A methionine lies among aromatic side chains at the binding site of this target, a DUF4440 domain-containing protein from an unclassified Ensifer. Its designed partner is a 78-residue minibinder.

Target sequence: MTLTAQNVLDTENARIKALVDKDIDQLEEILSPKLTYIHSNGHVDNKSQVIEKMRGGFRYAGLTRGKLHVEIYGNTAVMTGPMDVRFISANDPAETIQAMSAMVTQVWIQEENKPRMVAYQVAKTA

Starting binder: REWNVDIGVTVTEYDDGSYSAIWKDGDKTYKLIKTELLSKDKNGNEKLLFTLKSEQDGSELPNEFMRRDGHIFLLPFF

Computed backbone of the complex, before any changes:
């Protein structure tokens, strides 16, 4: 299969659903073994570290994207666009829903005939 | 008082209002070296910036925490 913008967009939608549902098995399929994940505080994780954090106590209450731009370069895609996260901190007895807004750059590659996310970097906007 | 605020993250608050913290991430251990108050709202809730330093390589990472209703929470980084 050739990497297309629609395949990348569909896979990002699947990644969002997996985050909200805490579907670790699906995240394992979507993330490349070569992943570099740069968090909003500058901390850098590999795939196994990102997955371990998803096993933690925090939860996504929701995640939406605005307009996403996808540029295809052969078997690689660059995706950019906004992200709005609603989340609940680990071990918060009140389960308060909190919010964060950001702009995100993601790089996708074709691996085993499907798009996988190989790089991620987020910049907080609010 | 001691909180396990997430996987590998422990925060201790002492009677004098000071803190210590440990974050274990892979084969690195980060320890709190500086606390800064970022904001305080009308209800007394505090947003805190904890600077943690790795014992292995000396790297420093900022992490935001919220102190609310007698508890401390990690504000996750995404």
């Amino acid at each position: 299969m050739t990497l297309t913008a629609q395949n990348v967009l569909d896979t990002e939608n699947a990644r969002i659903k997996a985050l909200v549902d805490k579907d670790i098995d699906q995240l394992e399929e979507i993330l490349s073994p070569k992943l570099t994940y740069i968090h909003s505080n500058g901390h850098v994780d590999n795939k196994s570290q990102v997955i371990e954090k998803m096993r933690g106590g925090f939860r996504y209450a929701g995640l939406t994207r605005g307009k996403l731009h996808v540029e295809i370069y052969g078997n690689t895609a660059v995706m950019t666009g906004p992200m709005d996260v609603r989340f609940i901190s680990a071990n918060d007895p009140a389960e308060t829903i909190q919010a964060m807004s950001a702009m995100v750059t993601q790089v996708w590659i074709q691996e085993e005939n499907k798009p996988r996310m190989v790089a991620y970097q987020v910049a907080k906007t609010a | 008082r001691e909180w396990n605020v997430d996987i590998g993250v422990t925060v201790t608050e002492y009677d004098d209002g000071s803190y210590s913290a440990i974050w274990k991430d892979g084969d690195k251990t980060y320890k709190l070296i500086k606390t800064e108050l970022l904001s305080k709202d009308k209800n007394g809730n505090e947003k805190l910036l904890f600077t943690l330093k790795s014992e292995q390589d000396g790297s420093e990472l900022p992490n935001e925490f919220m102190r609310r209703d007698g508890h401390i929470f990690l504000l996750p980084f995404f």

All structures and binding effects here are predictions, and experiments might show otherwise. Mutations are always in the binder, and the residues they touch are the target's. Each mutant is made from, and compared with, the best design so far, called the incumbent.

## Mutant 1

Problem: Binder Asn63 hydrogen-bonds to target Asn41. What does Asn63Phe do?

Solution: It is predicted to improve binding and is carried forward. Phe63 only grazes Asn41, while binder Ile7 shifts from target Gly56 to Lys53 and binder Pro76 meets target Ser89. The hydrogen bond seems dispensable, though the gain has no clear explanation.

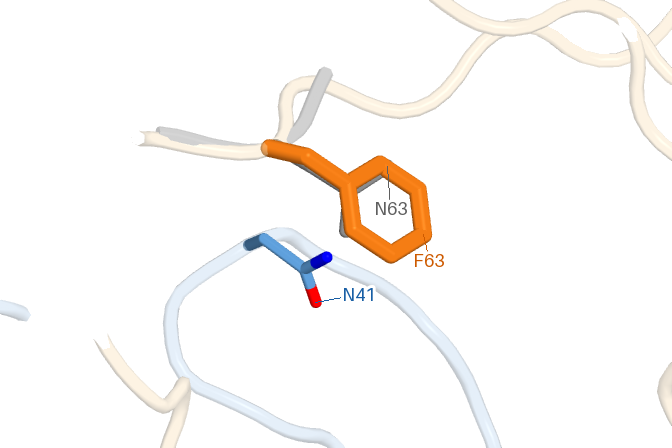
Asn63Phe beside target Asn41, with the old side chain gray, the new one orange and target residues blue. The close-ups each come from a single predicted structure, whose polar contacts are dashed; the text follows the consensus of the predictions, so the two can differ.

## Mutant 2

Problem: Binder Pro62 rests against target Asn41, and the terminal Phe78 sits among target Phe58, Tyr60, Val85, Phe87 and Met100. How does Pro62Trp + Phe78Tyr fare?

Solution: It is predicted to bind far worse. The binder cannot be placed reliably, so no contacts show whether the bulky tryptophan or the added hydroxyl is responsible.

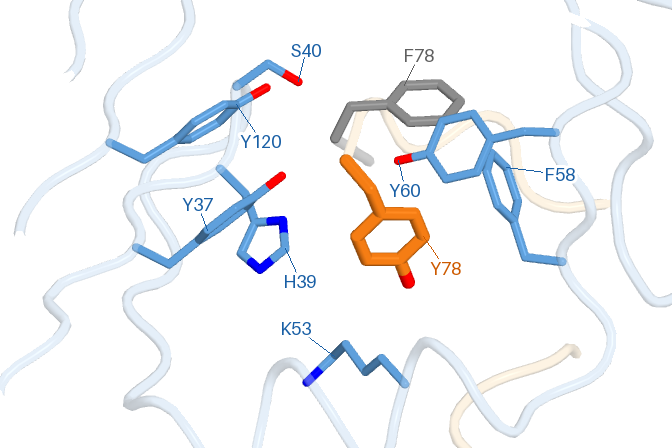
Phe78Tyr with target residues including Tyr37, Phe58, Tyr60 and Tyr120.

## Mutant 3

Problem: Binder Val5 grazes target Asn91, Phe77 touches target His39, Asn41 and Lys53, and Phe78 occupies the hydrophobic pocket. What follows from Val5Leu + Phe77Ala + Phe78Leu?

Solution: This mutant is predicted to bind more tightly and becomes the incumbent. Leu5 leans on Asn91, and Ala77 gives up packing against His39 and Lys53. Leu78 keeps most pocket contacts and pairs its backbone with that of target Ser40. Leucine may fit more comfortably, but this mutant cannot assign credit.

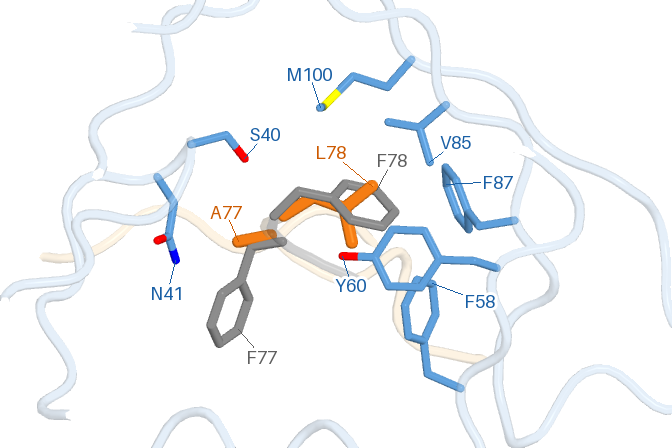
Phe78Leu and Phe77Ala near target Ser40, Asn41, Phe58, Val85 and Met100.

## Mutant 4

Problem: Binder Ala77 touches target Asn41, and its backbone bonds to His39. What does Ala77Trp do?

Solution: It is expected to reduce affinity. Trp77 spreads across target His39, Asn41, His43 and Lys53, but binder Leu78 loses target Phe87, and binder Lys47 approaches target Lys124. Disturbed packing and charge repulsion may outweigh the added contact.

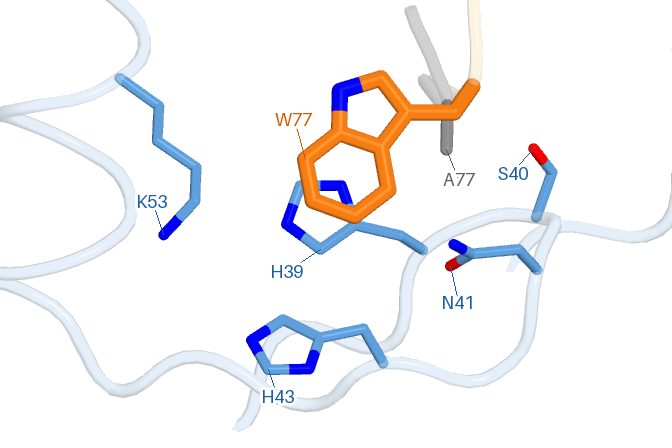
Ala77Trp with target His39, Ser40, Asn41, His43 and Lys53.

## Mutant 5

Problem: Binder Leu5 touches target Asn91, Phe63 grazes Asn41, and Pro76 and Leu78 both contact target Phe58 and Phe87. How does Leu5Arg + Phe63Asn + Pro76Ala + Leu78Phe compare?

Solution: It is predicted to bind far more weakly. Arg5 finds no stable partner, although Asn63 regains its hydrogen bond, Ala76 keeps both rings and Phe78 fills the pocket. Since three mutations strike positions changed in earlier gains, the cause is unresolved.

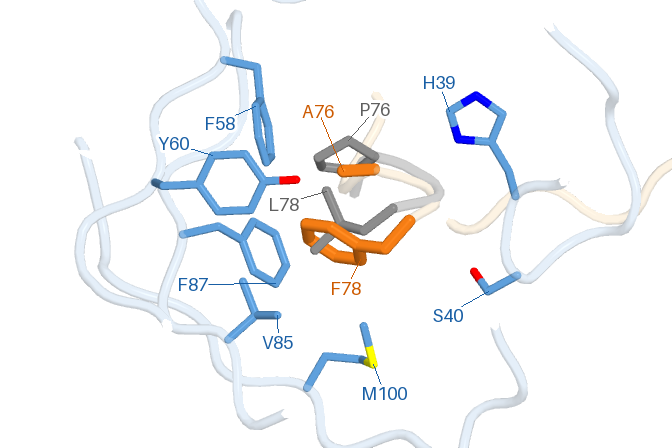
Leu78Phe and Pro76Ala near target Phe58, Tyr60, Phe87 and Met100.

## Mutant 6

Problem: Binder Asp25 hydrogen-bonds to target His43, close to the like-charged Asp45. The backbone of binder Leu74 bonds to target Ser89. What comes of Asp25Gln + Leu74Tyr?

Solution: The pair is predicted to impair binding. Gln25 trades the His43 bond for one to Asp45 and touches target Gln49, while Tyr74 keeps the backbone bond. The His43 bond may matter more than relieving repulsion, though neither mutation is isolated.

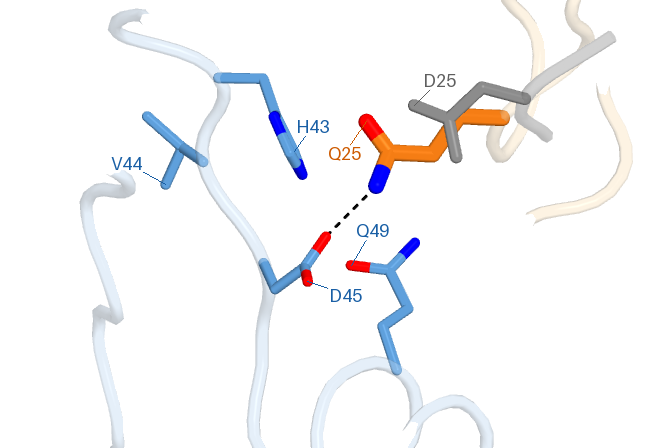
Asp25Gln with target His43, Val44, Asp45 and Gln49.

## Mutant 7

Problem: Ile7, in a binder loop, lies against target Lys53. What is the effect of Ile7Leu?

Solution: The mutant is predicted to bind far worse. Leu7 still touches Lys53, so the contacts do not explain the drop.

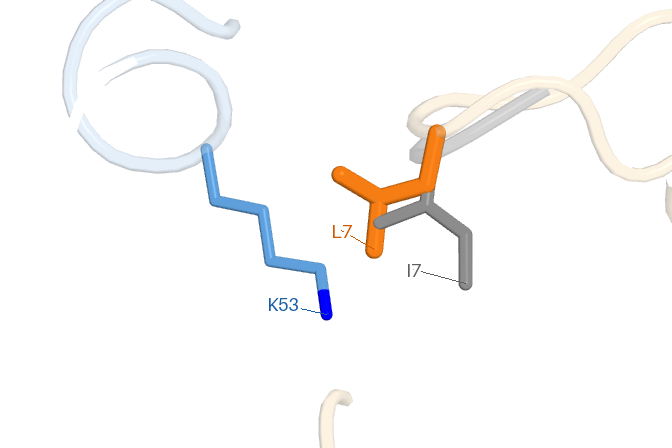
Ile7Leu beside target Lys53.

## Mutant 8

Problem: Binder Leu5 touches target Asn91, and Ala77 contacts target His39 and Asn41. Binder Val9 and Lys42 have no lasting target partner. How does Leu5Val + Val9Phe + Lys42Glu + Ala77Trp fare?

Solution: The set is expected to enhance affinity, and all four mutations are kept. Trp77 covers target His39, Asn41, His43 and Lys53 and bonds to Ser40 through its backbone. Binder Trp23 and Asp25 also engage Lys53, by packing and a salt bridge. Val5 makes only glancing contact, and Phe9 and Glu42 make no stable contact. Since Ala77Trp alone was unfavorable, its value probably depends on its companions.

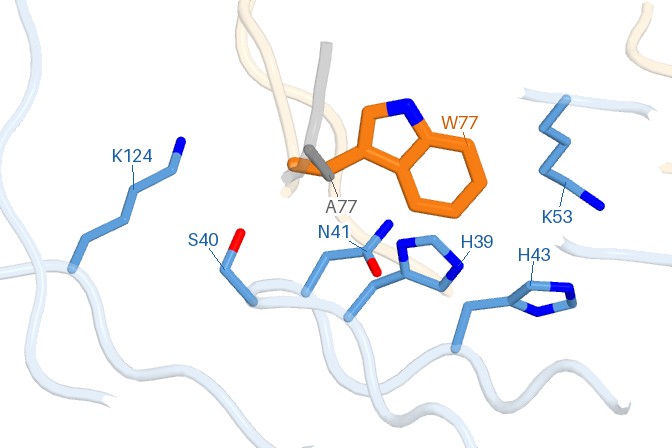
Ala77Trp near target His39, Asn41, His43, Lys53 and Lys124.

## Mutant 9

Problem: Binder Asn4 bonds through its backbone to target Asn91, Gly8 lacks a stable partner, and Phe73 touches target Ser89 and Asp92. Leu78 now rests on target Val85, Met100 and Val122. What does Asn4Asp + Gly8Asn + Phe73Tyr + Leu78Phe do?

Solution: It is predicted to impair binding greatly. Contacts at positions 4, 8 and 73 are unchanged, while Phe78 exchanges Val122 for target Tyr60 and loses a backbone bond to Tyr120. That makes the terminal ring a plausible suspect.

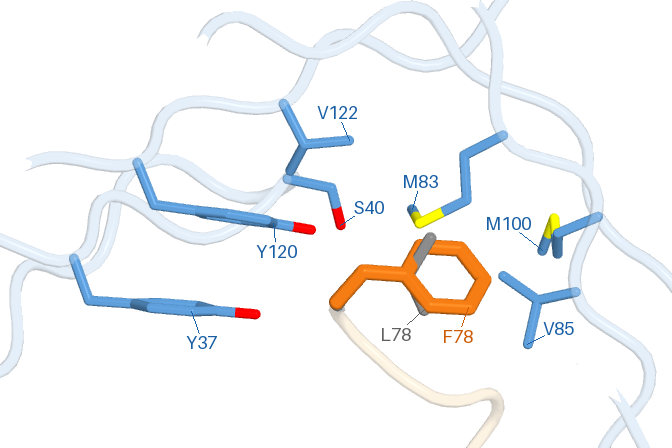
Leu78Phe near target Tyr37, Val85, Met100, Tyr120 and Val122.

## Mutant 10

Problem: Binder Arg68 forms a salt bridge with target Asp92, while Asn4, Phe73 and Leu78 have the partners just described. What follows from Asn4Gln + Arg68Met + Phe73Ile + Leu78Lys?

Solution: The mutant is predicted to bind far more weakly, and no dependable arrangement emerges. Removing a salt bridge and offering a charge to a hydrophobic pocket could both contribute.

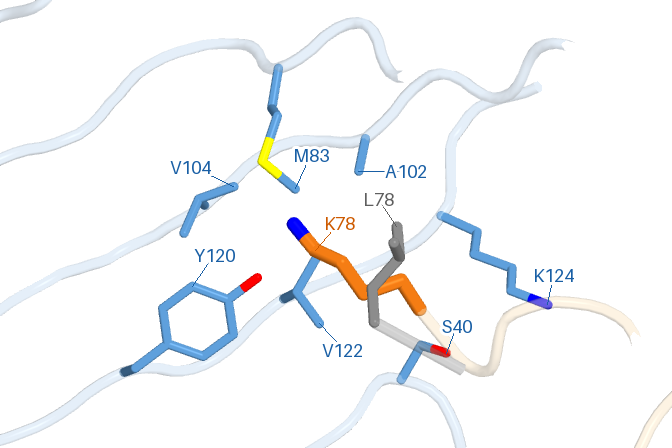
Leu78Lys, laid onto the incumbent's pose, near target Met83, Tyr120, Val122 and Lys124.

## Mutant 11

Problem: Binder Val5 skims target Ala90 and Asn91, Trp23 lies against target His43 and Lys53, and Leu74 brushes Ser89. How does Val5Asn + Trp23Met + Leu74Ser compare?

Solution: It is expected to reduce affinity sharply. Ser74 makes a backbone bond to Ser89, but Asn5 has no stable partner, Met23 hardly reaches His43, and binder Asp25 loses its salt bridge. The broad tryptophan ring may help organize this patch.

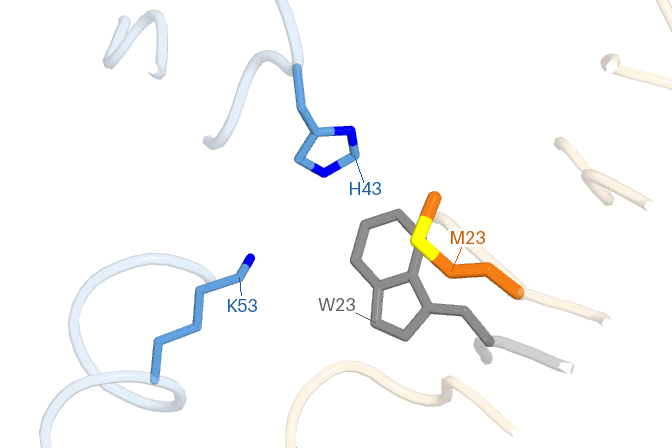
Trp23Met with target His43 and Lys53.

## Mutant 12

Problem: Binder Ile7 now touches target Gly56, and Gly8 has no lasting contact. What does Ile7Leu + Gly8Asp do?

Solution: This mutant is predicted to bind better and takes over as incumbent. Leu7 settles against Glu52 on a target helix, and binder Asp6 bonds to the backbone of target Gly57. Asp8 has no stable partner but may reshape the loop by replacing a flexible glycine. The background also differs from that of Mutant 7, so Asp8 cannot take sole credit.

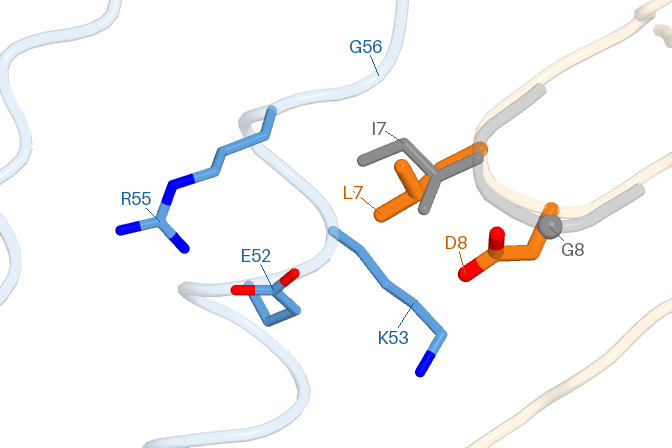
Ile7Leu and Gly8Asp with target Glu52, Lys53, Arg55 and Gly56.

## Mutant 13

Problem: Binder Leu78 nestles among target Met83, Val85, Met100 and Val122, its backbone bonded to Tyr37 and Tyr120. What is the effect of Leu78Phe alone?

Solution: It is predicted to impair binding severely. The ring reaches target Phe58, Tyr60 and Phe87 but leaves Met83 and Val122. Binder Leu75 loses Phe87 and binder Pro76 loses Met100, suggesting that the ring displaces its own neighbors.

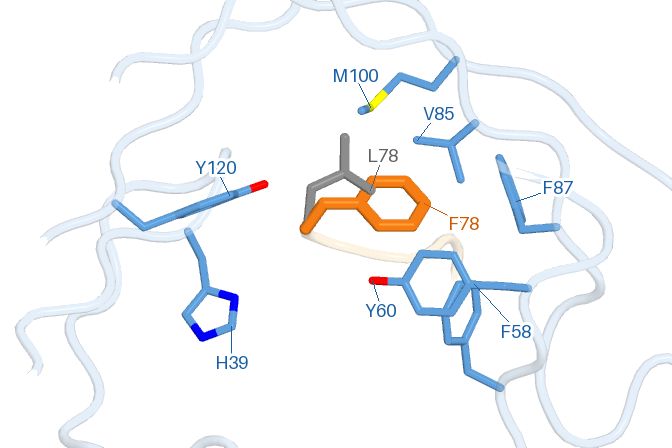
Leu78Phe near target Phe58, Tyr60, Val85, Phe87 and Met100.

## Mutant 14

Problem: Binder Asp25 engages target His43 and Lys53, and Leu78 occupies the pocket. How does Asp25Ser + Leu78Val fare?

Solution: It is predicted to bind far worse. Ser25 loses both the hydrogen bond and the salt bridge. Val78 keeps the hydrophobic partners, but its backbone bonds to target Ser40 instead of Tyr37 and Tyr120. Either change in polar anchoring could be costly.

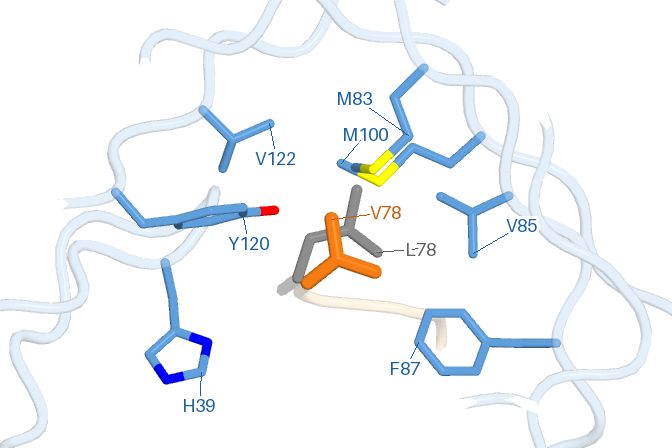
Leu78Val near target Met83, Val85, Phe87, Met100 and Val122.

## Mutant 15

Problem: Binder Glu64 pairs with target Lys124, Phe73 touches Ser89 and Asp92, Trp77 covers the His39 patch, and Leu78 fills the pocket. What comes of Glu64Asp + Phe73His + Trp77His + Leu78Met?

Solution: The combination is expected to reduce affinity. Asp64 and His73 keep their partners, and Met78 extends to target Ala102 and Lys124. His77, however, misses target His43 and Lys53, so its smaller ring may account for some of the loss.

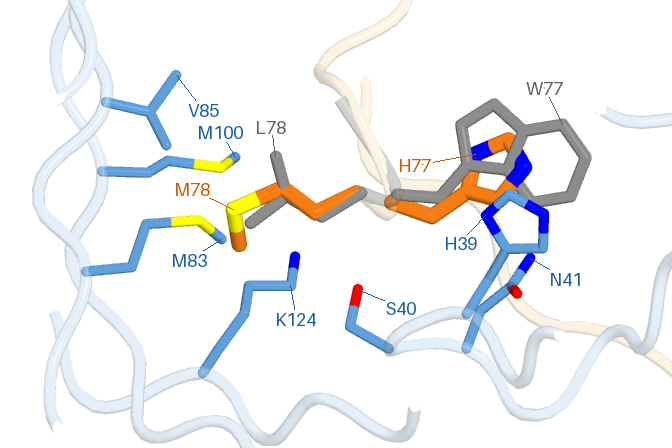
Leu78Met and Trp77His near target His39, Asn41, Met83, Met100 and Lys124.

## Mutant 16

Problem: Binder Pro76 lies against target Phe58, Phe87 and Met100. What does Pro76Gln do?

Solution: The mutant is predicted to bind far more weakly. Gln76 leaves those residues and merely brushes target Ser40 and Asn41, while binder Trp77 loses its backbone pairing with Ser40. Proline probably supplies both a compact nonpolar surface and a constraint on the tail's shape.

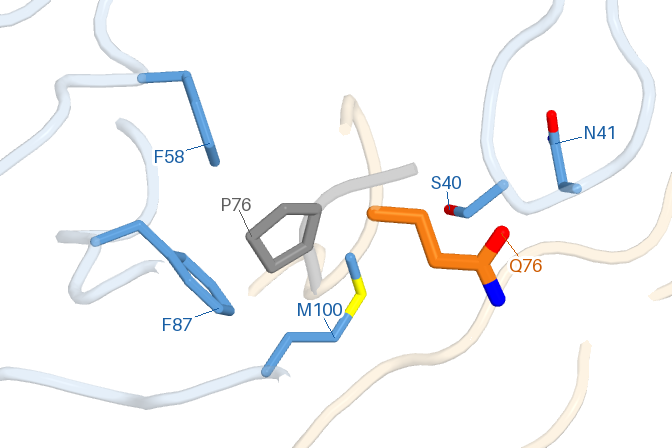
Pro76Gln with target Ser40, Asn41, Phe58, Phe87 and Met100.

## Mutant 17

Problem: Binder Leu61 touches target His43, Glu64 pairs with Lys124, Pro76 meets Phe58, Phe87 and Met100, and Trp77 covers the His39 patch. What follows from Leu61Asp + Glu64Pro + Pro76Leu + Trp77Phe?

Solution: Together they are predicted to impair binding greatly. Asp61 hydrogen-bonds to His43 and Leu76 keeps proline's partners, but Pro64 loses the salt bridge, and Phe77 loses target Ser40, Asn41 and His43. These losses may add up, and proline could also distort the strand at position 64.

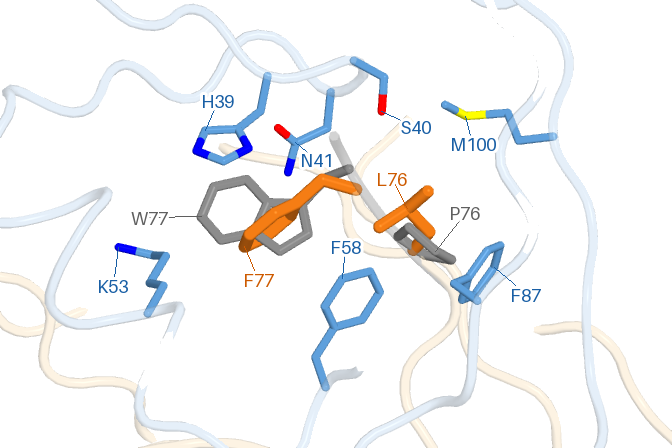
Trp77Phe and Pro76Leu near target His39, Lys53, Phe58, Phe87 and Met100.

## Mutant 18

Problem: Binder Asn4 bonds to target Asn91, Glu64 pairs with Lys124, Phe73 touches Ser89 and Asp92, and Pro76 meets Phe58, Phe87 and Met100. How does Asn4Tyr + Glu64Ile + Phe73Trp + Pro76Gln compare?

Solution: It is predicted to bind far worse. Trp73 lies along target Asn91, Asp92 and Pro93, but Tyr4 only grazes Asn91, Ile64 loses the salt bridge and Gln76 retains just Phe87. Pro76Gln was very unfavorable alone and may suffice to explain this.

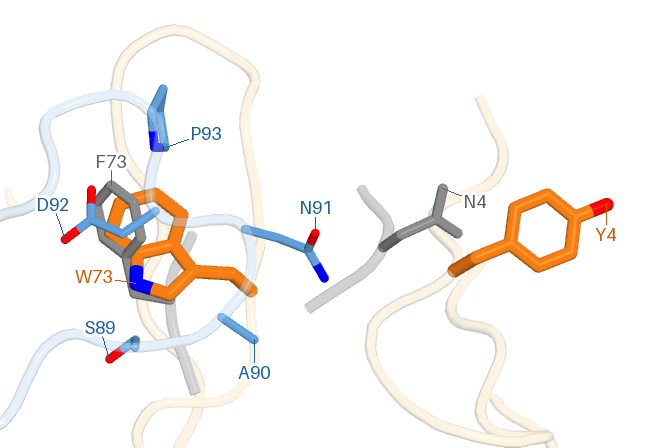
Phe73Trp and Asn4Tyr with target Ser89, Ala90, Asn91, Asp92 and Pro93.

## Mutant 19

Problem: Binder Leu78 contacts target Met83, Val85, Met100 and Val122. What happens with the similarly sized side chain of Leu78Asn?

Solution: The mutation is expected to reduce affinity. Asn78 hydrogen-bonds to target Tyr60 and abandons those nonpolar partners. The new bond apparently does not repay the lost packing.

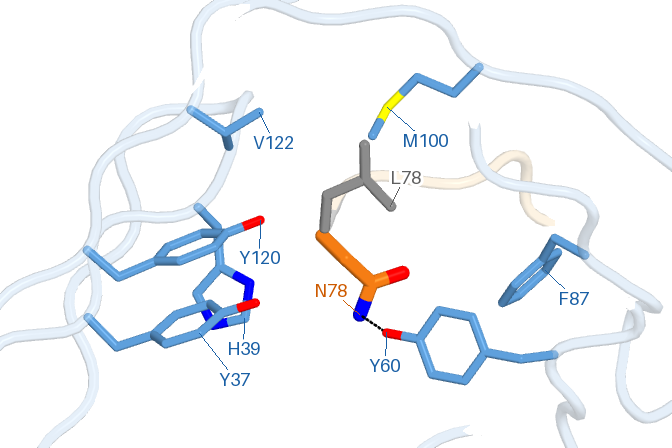
Leu78Asn near target Tyr60, Met100, Tyr120 and Val122.

## What the target wants

The best design is Mutant 12, which is predicted to bind far better than the start and has a confidently modelled interface. It carries Ile7Leu + Gly8Asp + Val9Phe + Lys42Glu + Asn63Phe + Phe77Trp + Phe78Leu.

Final binder: REWNVDLDFTVTEYDDGSYSAIWKDGDKTYKLIKTELLSKDENGNEKLLFTLKSEQDGSELPFEFMRRDGHIFLLPWL

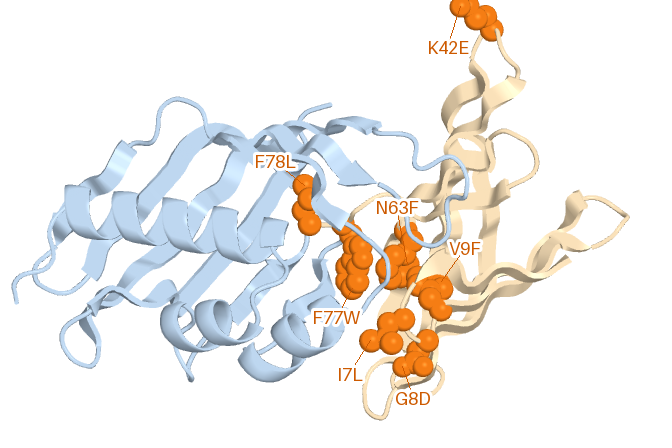
The final complex, with the target pale blue, the binder pale orange and side chains that differ from the start as orange spheres.

The predictions favor an interface carried by the binder's tail. The clearest preferences are proline at 76, against target Phe58, Phe87 and Met100, and leucine at 78, among target Met83, Val85, Met100 and Val122. Tryptophan at 77 and leucine at 7 are favored only in combination with other mutations.

With less certainty, because these positions changed only in groups, the predictions favor binder Trp23 and Asp25 beside target His43 and Lys53, an acid at 64 facing target Lys124, and arginine at 68 facing target Asp92. They argue against an aromatic or polar side chain at 78, glutamine at 76, and giving up those salt bridges.